Biochemist: The target is nitrogen fixation protein NifU: MSAAVDARQAGRRVEEVLDRLAATGEREACAAAEELVRVLMDFYGAGLARIVGRLGEESLRPLLEDELVASLLALHDLNPEDVQTRIARALAAADEPVEVLGFDGTSGVLRLRTENAGTGCGCAGTGAGQAVEDSLACFAPEVTRVEREPAAAPQPALLQISRRPPTPAQVP

The starting nanobody, numbered sequentially, is: EVQLVESGGGLVQPGRSLTLSCAASGFSLLLRTMGWYRQAPGKQRELVAAIRGERTNYADSVKGRFTISRDNAKNSIYLQMNSLRPEDTALYYCAASSLFGSKQYWGQGTQVTVSS

Modelled complex:
């Protein structure tokens, strides 16, 4: 890996290797590789925990702005910022104009209103917005699902008694 | 070759329990966020439970009654559903999301019907 590896590339590479092994049907080899990955993650996570524990807030702040470092810290539950702050960082990093309608910490569902409804994406659910979801996976992995409310057919601005994003998006 | 296969659905009486299983083949669940979703007739698909590593999340409507778990050795996840109610009747789907991405895999679903 080069020194410029980002978290998304690293994560995809690990998944690709594990998936390739899983596709062979060699259960024992796949289980051993998964255990190796798990043990290494635990080892590095313990090291990161000690490093973070020795840093003051001032030293840690610039690290939390770095997507790679933030991803590693979030992966190990070591990012001290609350999930709302980390969601805000993720959305800023994705540079996509969205409005946060709410986050349900119990279900992990983040509701957004986007100016660019995902028409033409061809995805079964909603449309695009992959950049937002990819960024959230790095900064705020507690977000398990993103639900987008388009700036829908005629804004019922005439009678907006409650701007609930869609009738509480029951998860699709 | 990549598949998520759900099983364990069926017809049960209110108050009873069911365990749903979802087995993955052709890819590893280790680093993925796995989830159970359900879709009742005439309703939108909704998240029921999700698991990533040791973290779990539940919809309010099932919290305390349903438990998601993972067995890495079997490359599978489970949904233990206790104290079932008629409103839990739905087609239940298993889904997997990439570690740092938006690509999702979906199963075909298993029907759960709770009725007298």
């Amino acid at each position: 890996m080069s020194a410029a590896v980002d978290a998304r590339q690293a994560g995809r590479r690990v998944e690709e290797v594990l998936d390739r092994l899983a596709a062979t049907g060699e259960r024992e080899a796949c289980a051993a590789a998964e255990e190796l990955v798990r043990v290494l993650m635990d080892f590095y996570g313990a090291g990161l925990a000690r490093i973070v524990g020795r840093l003051g807030e001032e030293s840690l702040r610039p690290l939390l702005e770095d997507e790679l470092v933030a991803s590693l810290l979030a992966l190990h539950d070591l990012n001290p910022e609350d999930v709302q702050t980390r969601i805000a960082r993720a959305l800023a990093a994705a540079d996509e104009p969205v409005e946060v309608l709410g986050f349900d910490g119990t279900s992990g569902v983040l509701r957004l209103r986007t100016e660019n409804a995902g028409t033409g994406c061809g995805c079964a659910g909603t449309g695009a917005g992959q950049a937002v979801e990819d960024s959230l996976a790095c900064f705020a992995p507690e977000v398990t699902r993103v639900e987008r409310e388009p700036a829908a057919a005629p804004q019922p601005a005439l009678l907006q008694i409650s701007r609930r994003p869609p009738t509480p998006a029951q998860v699709p | 070759e990549v598949q998520l296969v759900e099983s364990g659905g069926g017809l049960v009486q209110p108050g009873r329990s069911l365990t749903l299983s979802c087995a993955a083949s052709g890819f590893s669940l280790l680093l993925r966020t796995m989830g159970w979703y359900r879709q009742a007739p005439g309703k939108q698909r909704e998240l029921v439970a999700a698991i990533r590593g040791e973290r779990t999340n539940y919809a309010d409507s099932v919290k305390g009654r349903f438990t998601i778990s993972r067995d890495n050795a079997k490359n599978s996840i489970y949904l233990q559903m206790n104290s079932l109610r008629p409103e839990d009747t739905a087609l239940y789907y298993c889904a997997a999301s990439s570690l740092f991405g938006s690509k999702q895999y979906w199963g075909q679903g298993t029907q759960v019907t709770v009725s007298s």

Structural biologist: All structures and binding effects here are predictions, and experiments might show otherwise.

Biochemist: What do phenylalanine in place of the nanobody's Leu30 and valine in place of Ser102 do?

Structural biologist: Leu30 touches NifU's Glu34 and Val37; Ser102 hydrogen-bonds to its Gln130 and Asp134. The pair is predicted to be deleterious. Phenylalanine adds target Arg38, but valine loses both bonds, the likelier cost.

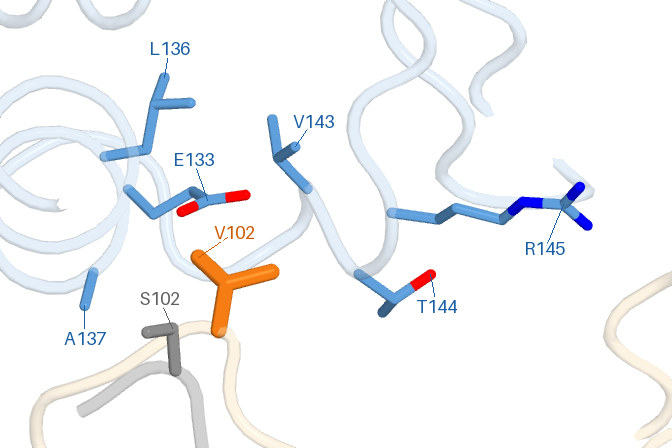
Valine (orange) in place of Ser102 (gray, overlaid), near target Glu133 and Thr144 (blue). Only one of the repeated predictions is pictured each time, with dashes for its possible hydrogen bonds; some don't hold up in repeat predictions, and the text doesn't count them.

Biochemist: And lysine in place of Arg32, with proline in place of Ser102?

Structural biologist: Arg32 forms salt bridges with target Glu15 and Asp19; Ser102 bonds as before. This round is predicted to be neutral. Lysine keeps both bridges. Proline loses serine's bonds, but new contacts in a shifted pose may compensate.

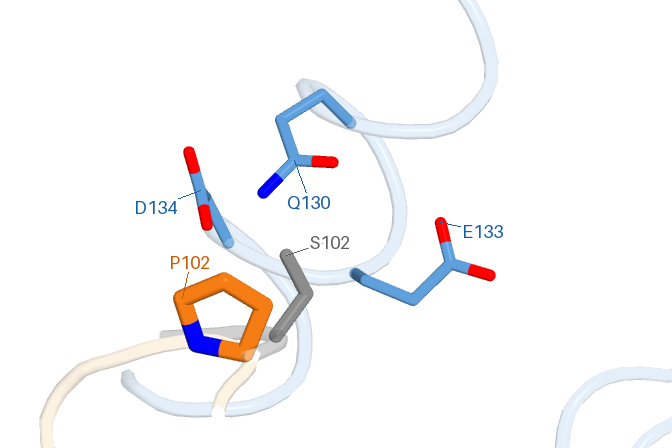
Proline in place of Ser102, near target Gln130 and Asp134.

Biochemist: What about proline in place of Arg55 and asparagine in place of Phe100?

Structural biologist: Arg55 grazes NifU's Glu142, while Phe100 nestles among its Ala7, Arg8, Gly11, Ser71 and Cys138. The modelled interface deteriorates sharply. No reliable pose emerges, perhaps through lost aromatic packing or a proline-distorted loop.

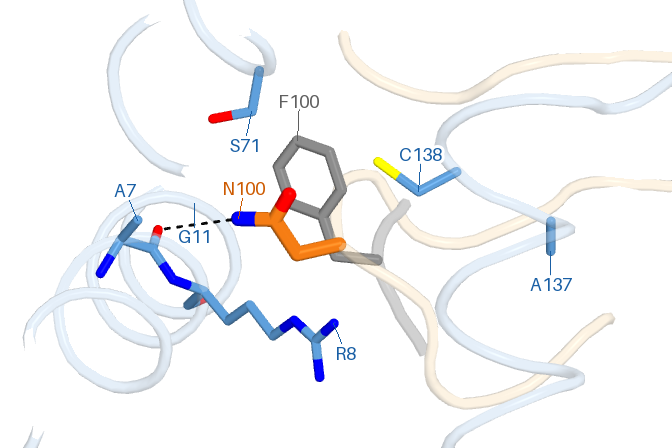
Asparagine in place of Phe100, near target Ala7 and Cys138.

Biochemist: Lysine in place of Ser28, and glutamine in place of Asn57?

Structural biologist: Ser28 hydrogen-bonds to NifU's Asp19 and Glu34; Asn57 touches its Ser107. These mutations are predicted to destabilize the complex severely. The nanobody cannot be placed with confidence; lysine may be too long for serine's niche.

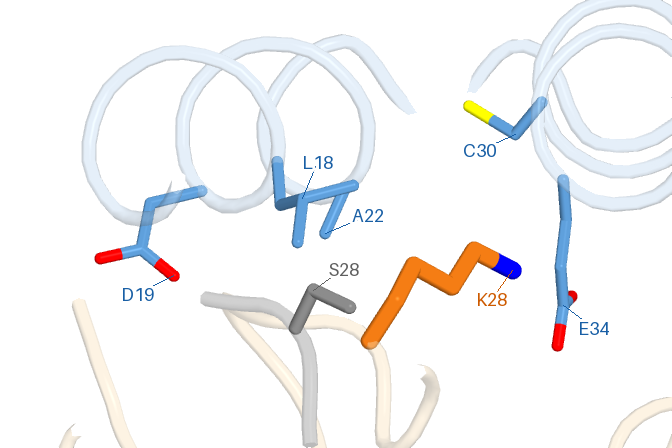
Lysine in place of Ser28, near target Asp19 and Glu34.

Biochemist: How about lysine in place of Ser97 and tyrosine in place of Phe100?

Structural biologist: Ser97 has no steady partner; Phe100 occupies the pocket around target Gly11. The modelled interface improves, making this the parent. Tyrosine keeps the pocket, adding target Ala137 and a backbone hydrogen bond to Arg12, while lysine brushes target Thr144. Either could be responsible.

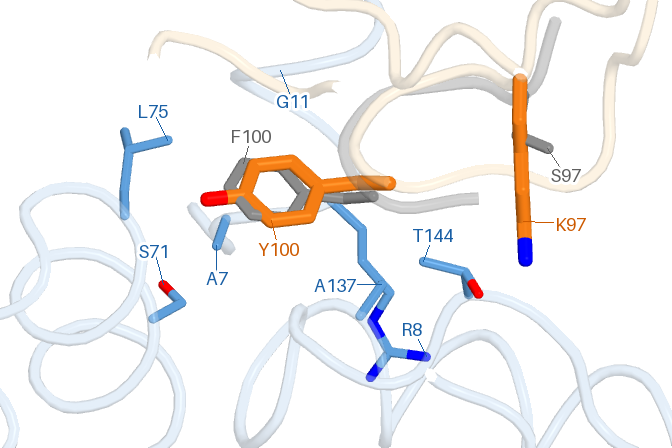
Tyrosine in place of Phe100 and lysine in place of Ser97, near target Ala137 and Thr144.

Biochemist: On that parent, phenylalanine in place of Gly26 and valine in place of Arg55?

Structural biologist: Gly26 skims NifU's Asp19, Ala22 and Ala23; Arg55 now forms a salt bridge with its Asp77. The round is predicted to be strongly deleterious. Phenylalanine gains nothing, and valine forfeits the bridge, which probably matters.

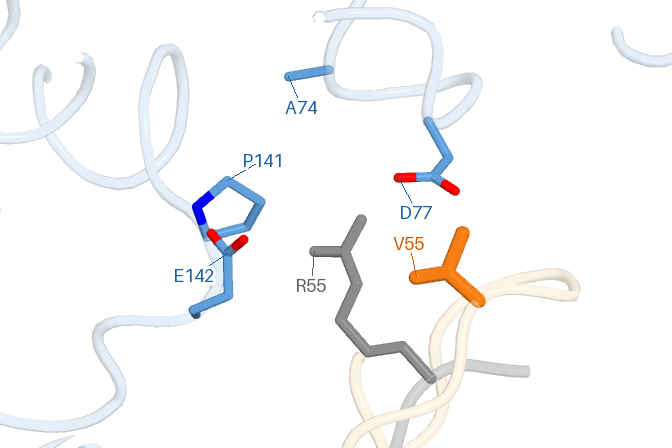
Valine in place of Arg55, near target Asp77.

Biochemist: Isoleucine in place of Arg52, with histidine in place of Ala59?

Structural biologist: Arg52 rests against NifU's Pro141; Ala59 lightly meets its Thr106 and Ser107. The modelled interface deteriorates greatly. Isoleucine still reaches Pro141 and histidine lies against Thr106, so local contacts leave this unexplained.

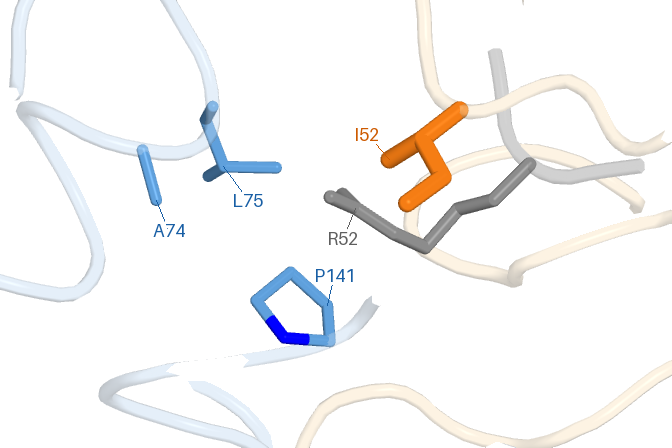
Isoleucine in place of Arg52, near target Pro141.

Biochemist: What follows from histidine in place of Ser98 and tryptophan in place of Tyr100?

Structural biologist: Ser98 hydrogen-bonds to target Glu15, and Tyr100 fills its pocket. The pair is predicted to destabilize the complex greatly. No dependable pose remains; either larger side chain might crowd its site.

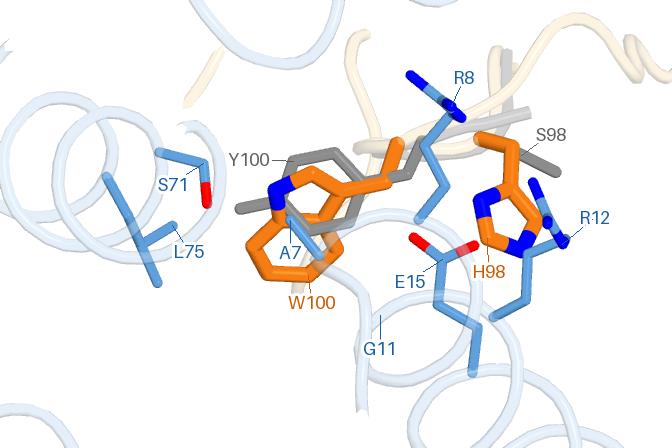
Tryptophan in place of Tyr100 and histidine in place of Ser98, near target Gly11 and Glu15.

Biochemist: And isoleucine in place of Arg32, with threonine in place of Ser98?

Structural biologist: Both original residues engage NifU's Glu15, and Arg32 also its Asp19. This is predicted to be highly deleterious. The pose becomes uncertain, plausibly because those acids lose their positive partner.

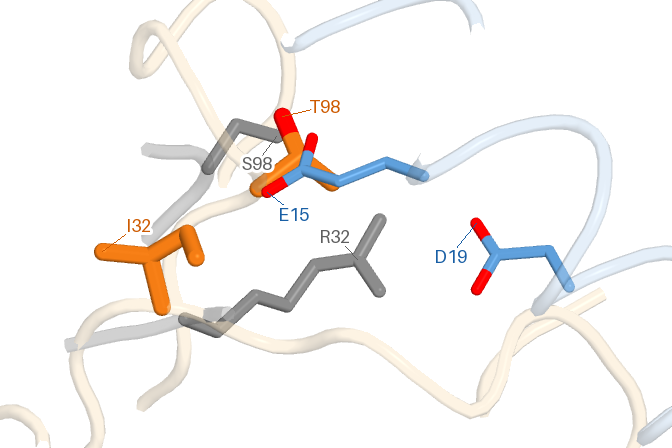
Isoleucine in place of Arg32 and threonine in place of Ser98, overlaid on the parent's pose near target Glu15 and Asp19.

Biochemist: Phenylalanine in place of both Leu30 and Gly53?

Structural biologist: Leu30 touches target Leu18, Glu34 and Val37; Gly53 lacks a steady contact. The combination is predicted to stabilize the complex and becomes the parent. Phe30 adds target Arg38, and Phe53 covers target Met41 and Leu75. That hydrophobic packing probably helps, though neither mutation is isolated.

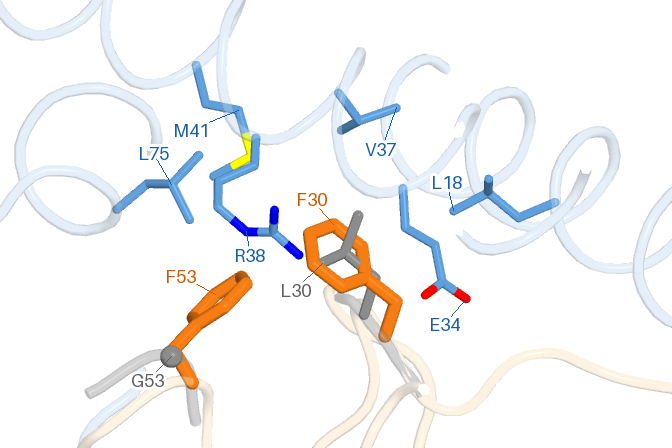
Phenylalanine in place of Leu30 and Gly53, near target Arg38, Met41 and Leu75.

Biochemist: What about lysine in place of Arg52 and tryptophan in place of Arg55?

Structural biologist: Arg52 hydrogen-bonds to the backbone of NifU's Pro141; Arg55 pairs with its Asp77. The modelled interface deteriorates badly. Lysine hardly reaches Pro141, and tryptophan offers packing without charge, apparently poor compensation for two polar links.

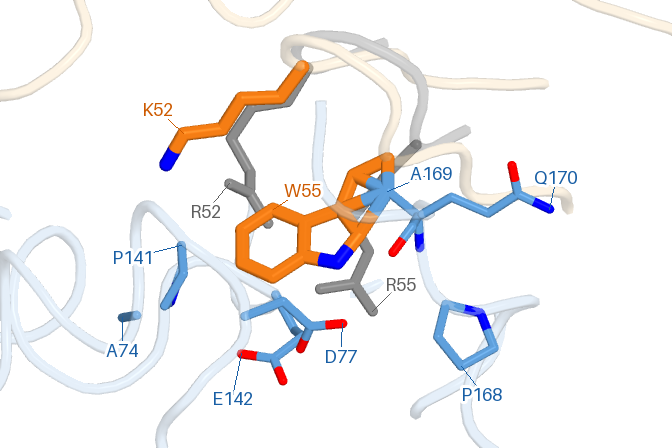
Tryptophan in place of Arg55 and lysine in place of Arg52, near target Asp77 and Pro141.

Biochemist: Lysine in place of both Arg32 and Arg55?

Structural biologist: Arg32 pairs with NifU's Glu15 and Asp19, Arg55 with its Asp77. The exchange is predicted to be neutral, so the parent stays. All three bridges survive, suggesting that charge matters more than shape here.

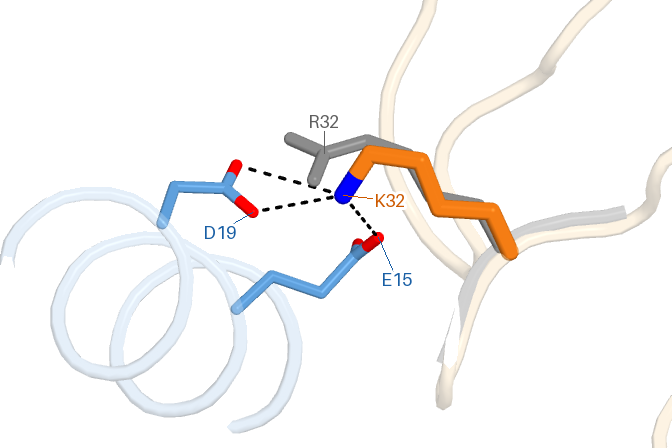
Lysine in place of Arg32, near target Glu15 and Asp19.

Biochemist: And lysine in place of Arg55, with arginine in place of Ser98?

Structural biologist: Arg55 bridges to NifU's Asp77; Ser98 hydrogen-bonds to its Glu15. This round is predicted to be beneficial and supplies the new parent. Lysine keeps its bridge, while Arg98 takes over the Glu15 bridge from binder Arg32 and adds packing. Since Lys55 appeared in a neutral pair, Arg98 is the likelier contributor.

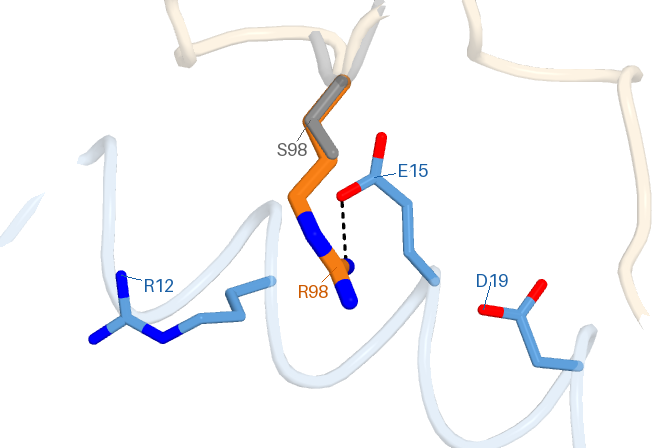
Arginine in place of Ser98, near target Glu15.

Biochemist: Tyrosine in place of Leu31, and histidine in place of Lys55?

Structural biologist: Leu31 lies against NifU's helical Val14, Glu15 and Leu18; Lys55 pairs with its Asp77. Together the mutations are predicted to destabilize the complex substantially. Tyrosine also reaches target Gly11 and Val37 but may crowd the helix, while mostly uncharged histidine loses the bridge.

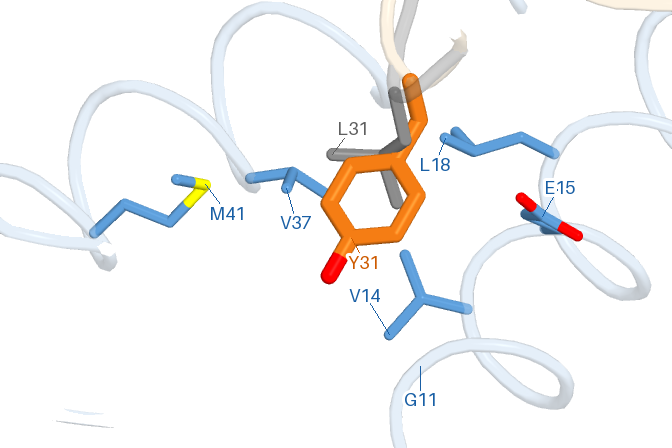
Tyrosine in place of Leu31, near target Val14 and Leu18.

Biochemist: How do tyrosine in place of Asn57 and phenylalanine in place of Tyr100 fare?

Structural biologist: Asn57 hydrogen-bonds to target Gly105 and Thr144; Tyr100 sits in its pocket. The modelled interface holds level, and the parent is retained. Tyr57 trades those bonds for packing, and Phe100 keeps the pocket contacts, suggesting the hydroxyl is dispensable.

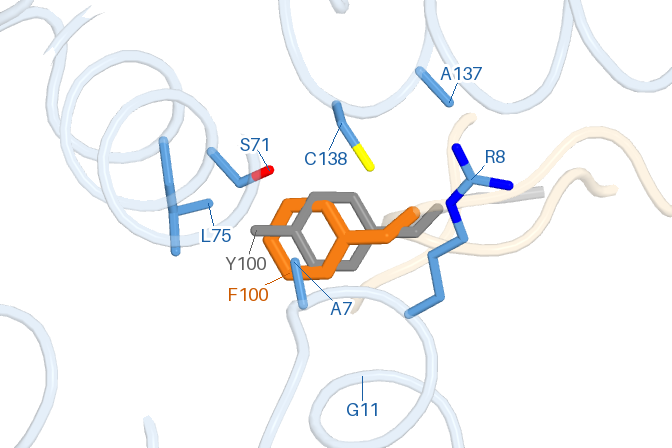
Phenylalanine in place of Tyr100, near target Ser71 and Cys138.

Biochemist: Lysine in place of Arg32, with asparagine in place of Phe53?

Structural biologist: Arg32 pairs with NifU's Asp19; Phe53 covers its Met41 and Leu75. This is predicted to be deleterious. Lysine bridges target Glu15 and Asp19, but asparagine finds no steady partner. As Lys32 is tolerated in earlier rounds, lost hydrophobic packing is the probable cause.

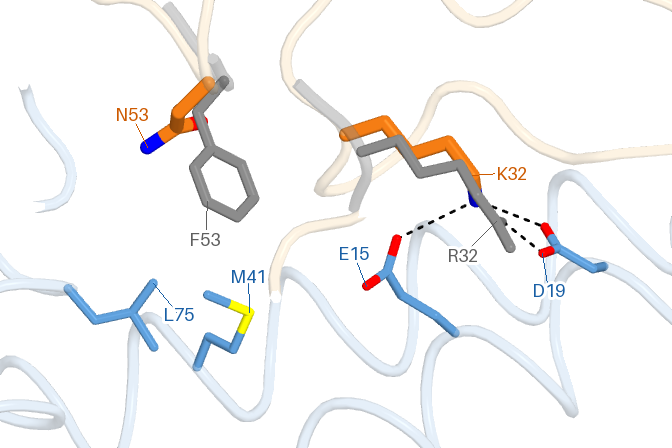
Lysine in place of Arg32 and asparagine in place of Phe53, near target Asp19, Met41 and Leu75.

Biochemist: Which design comes out best?

Structural biologist: The current parent, predicted to be far better than the start, carries Phe30, Phe53, Lys55, Lys97, Arg98 and Tyr100: EVQLVESGGGLVQPGRSLTLSCAASGFSLFLRTMGWYRQAPGKQRELVAAIRFEKTNYADSVKGRFTISRDNAKNSIYLQMNSLRPEDTALYYCAAKRLYGSKQYWGQGTQVTVSS

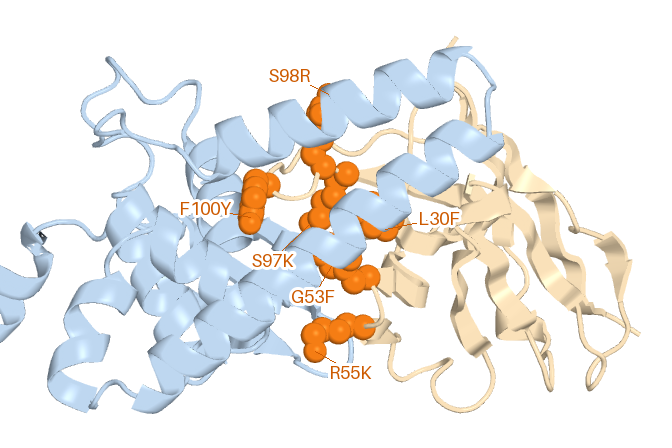
The final complex, with NifU pale blue, the nanobody pale orange and mutated side chains as orange spheres.

Biochemist: So what does NifU want from a binder?

Structural biologist: The predictions favor positive charges at binder positions 32 and 98, facing target Glu15 and Asp19, and at 55, facing target Asp77. They also favor phenylalanine or tyrosine at 100 for the pocket, and phenylalanine at 53, possibly also 30, for hydrophobic packing.

Paired mutations make individual blame uncertain, but the predictions support keeping the binder's Ser28, Leu31 and Arg52. They argue against uncharged residues at 32 or 55, extra bulk at 28 or 31, and either a small polar side chain or tryptophan at 100.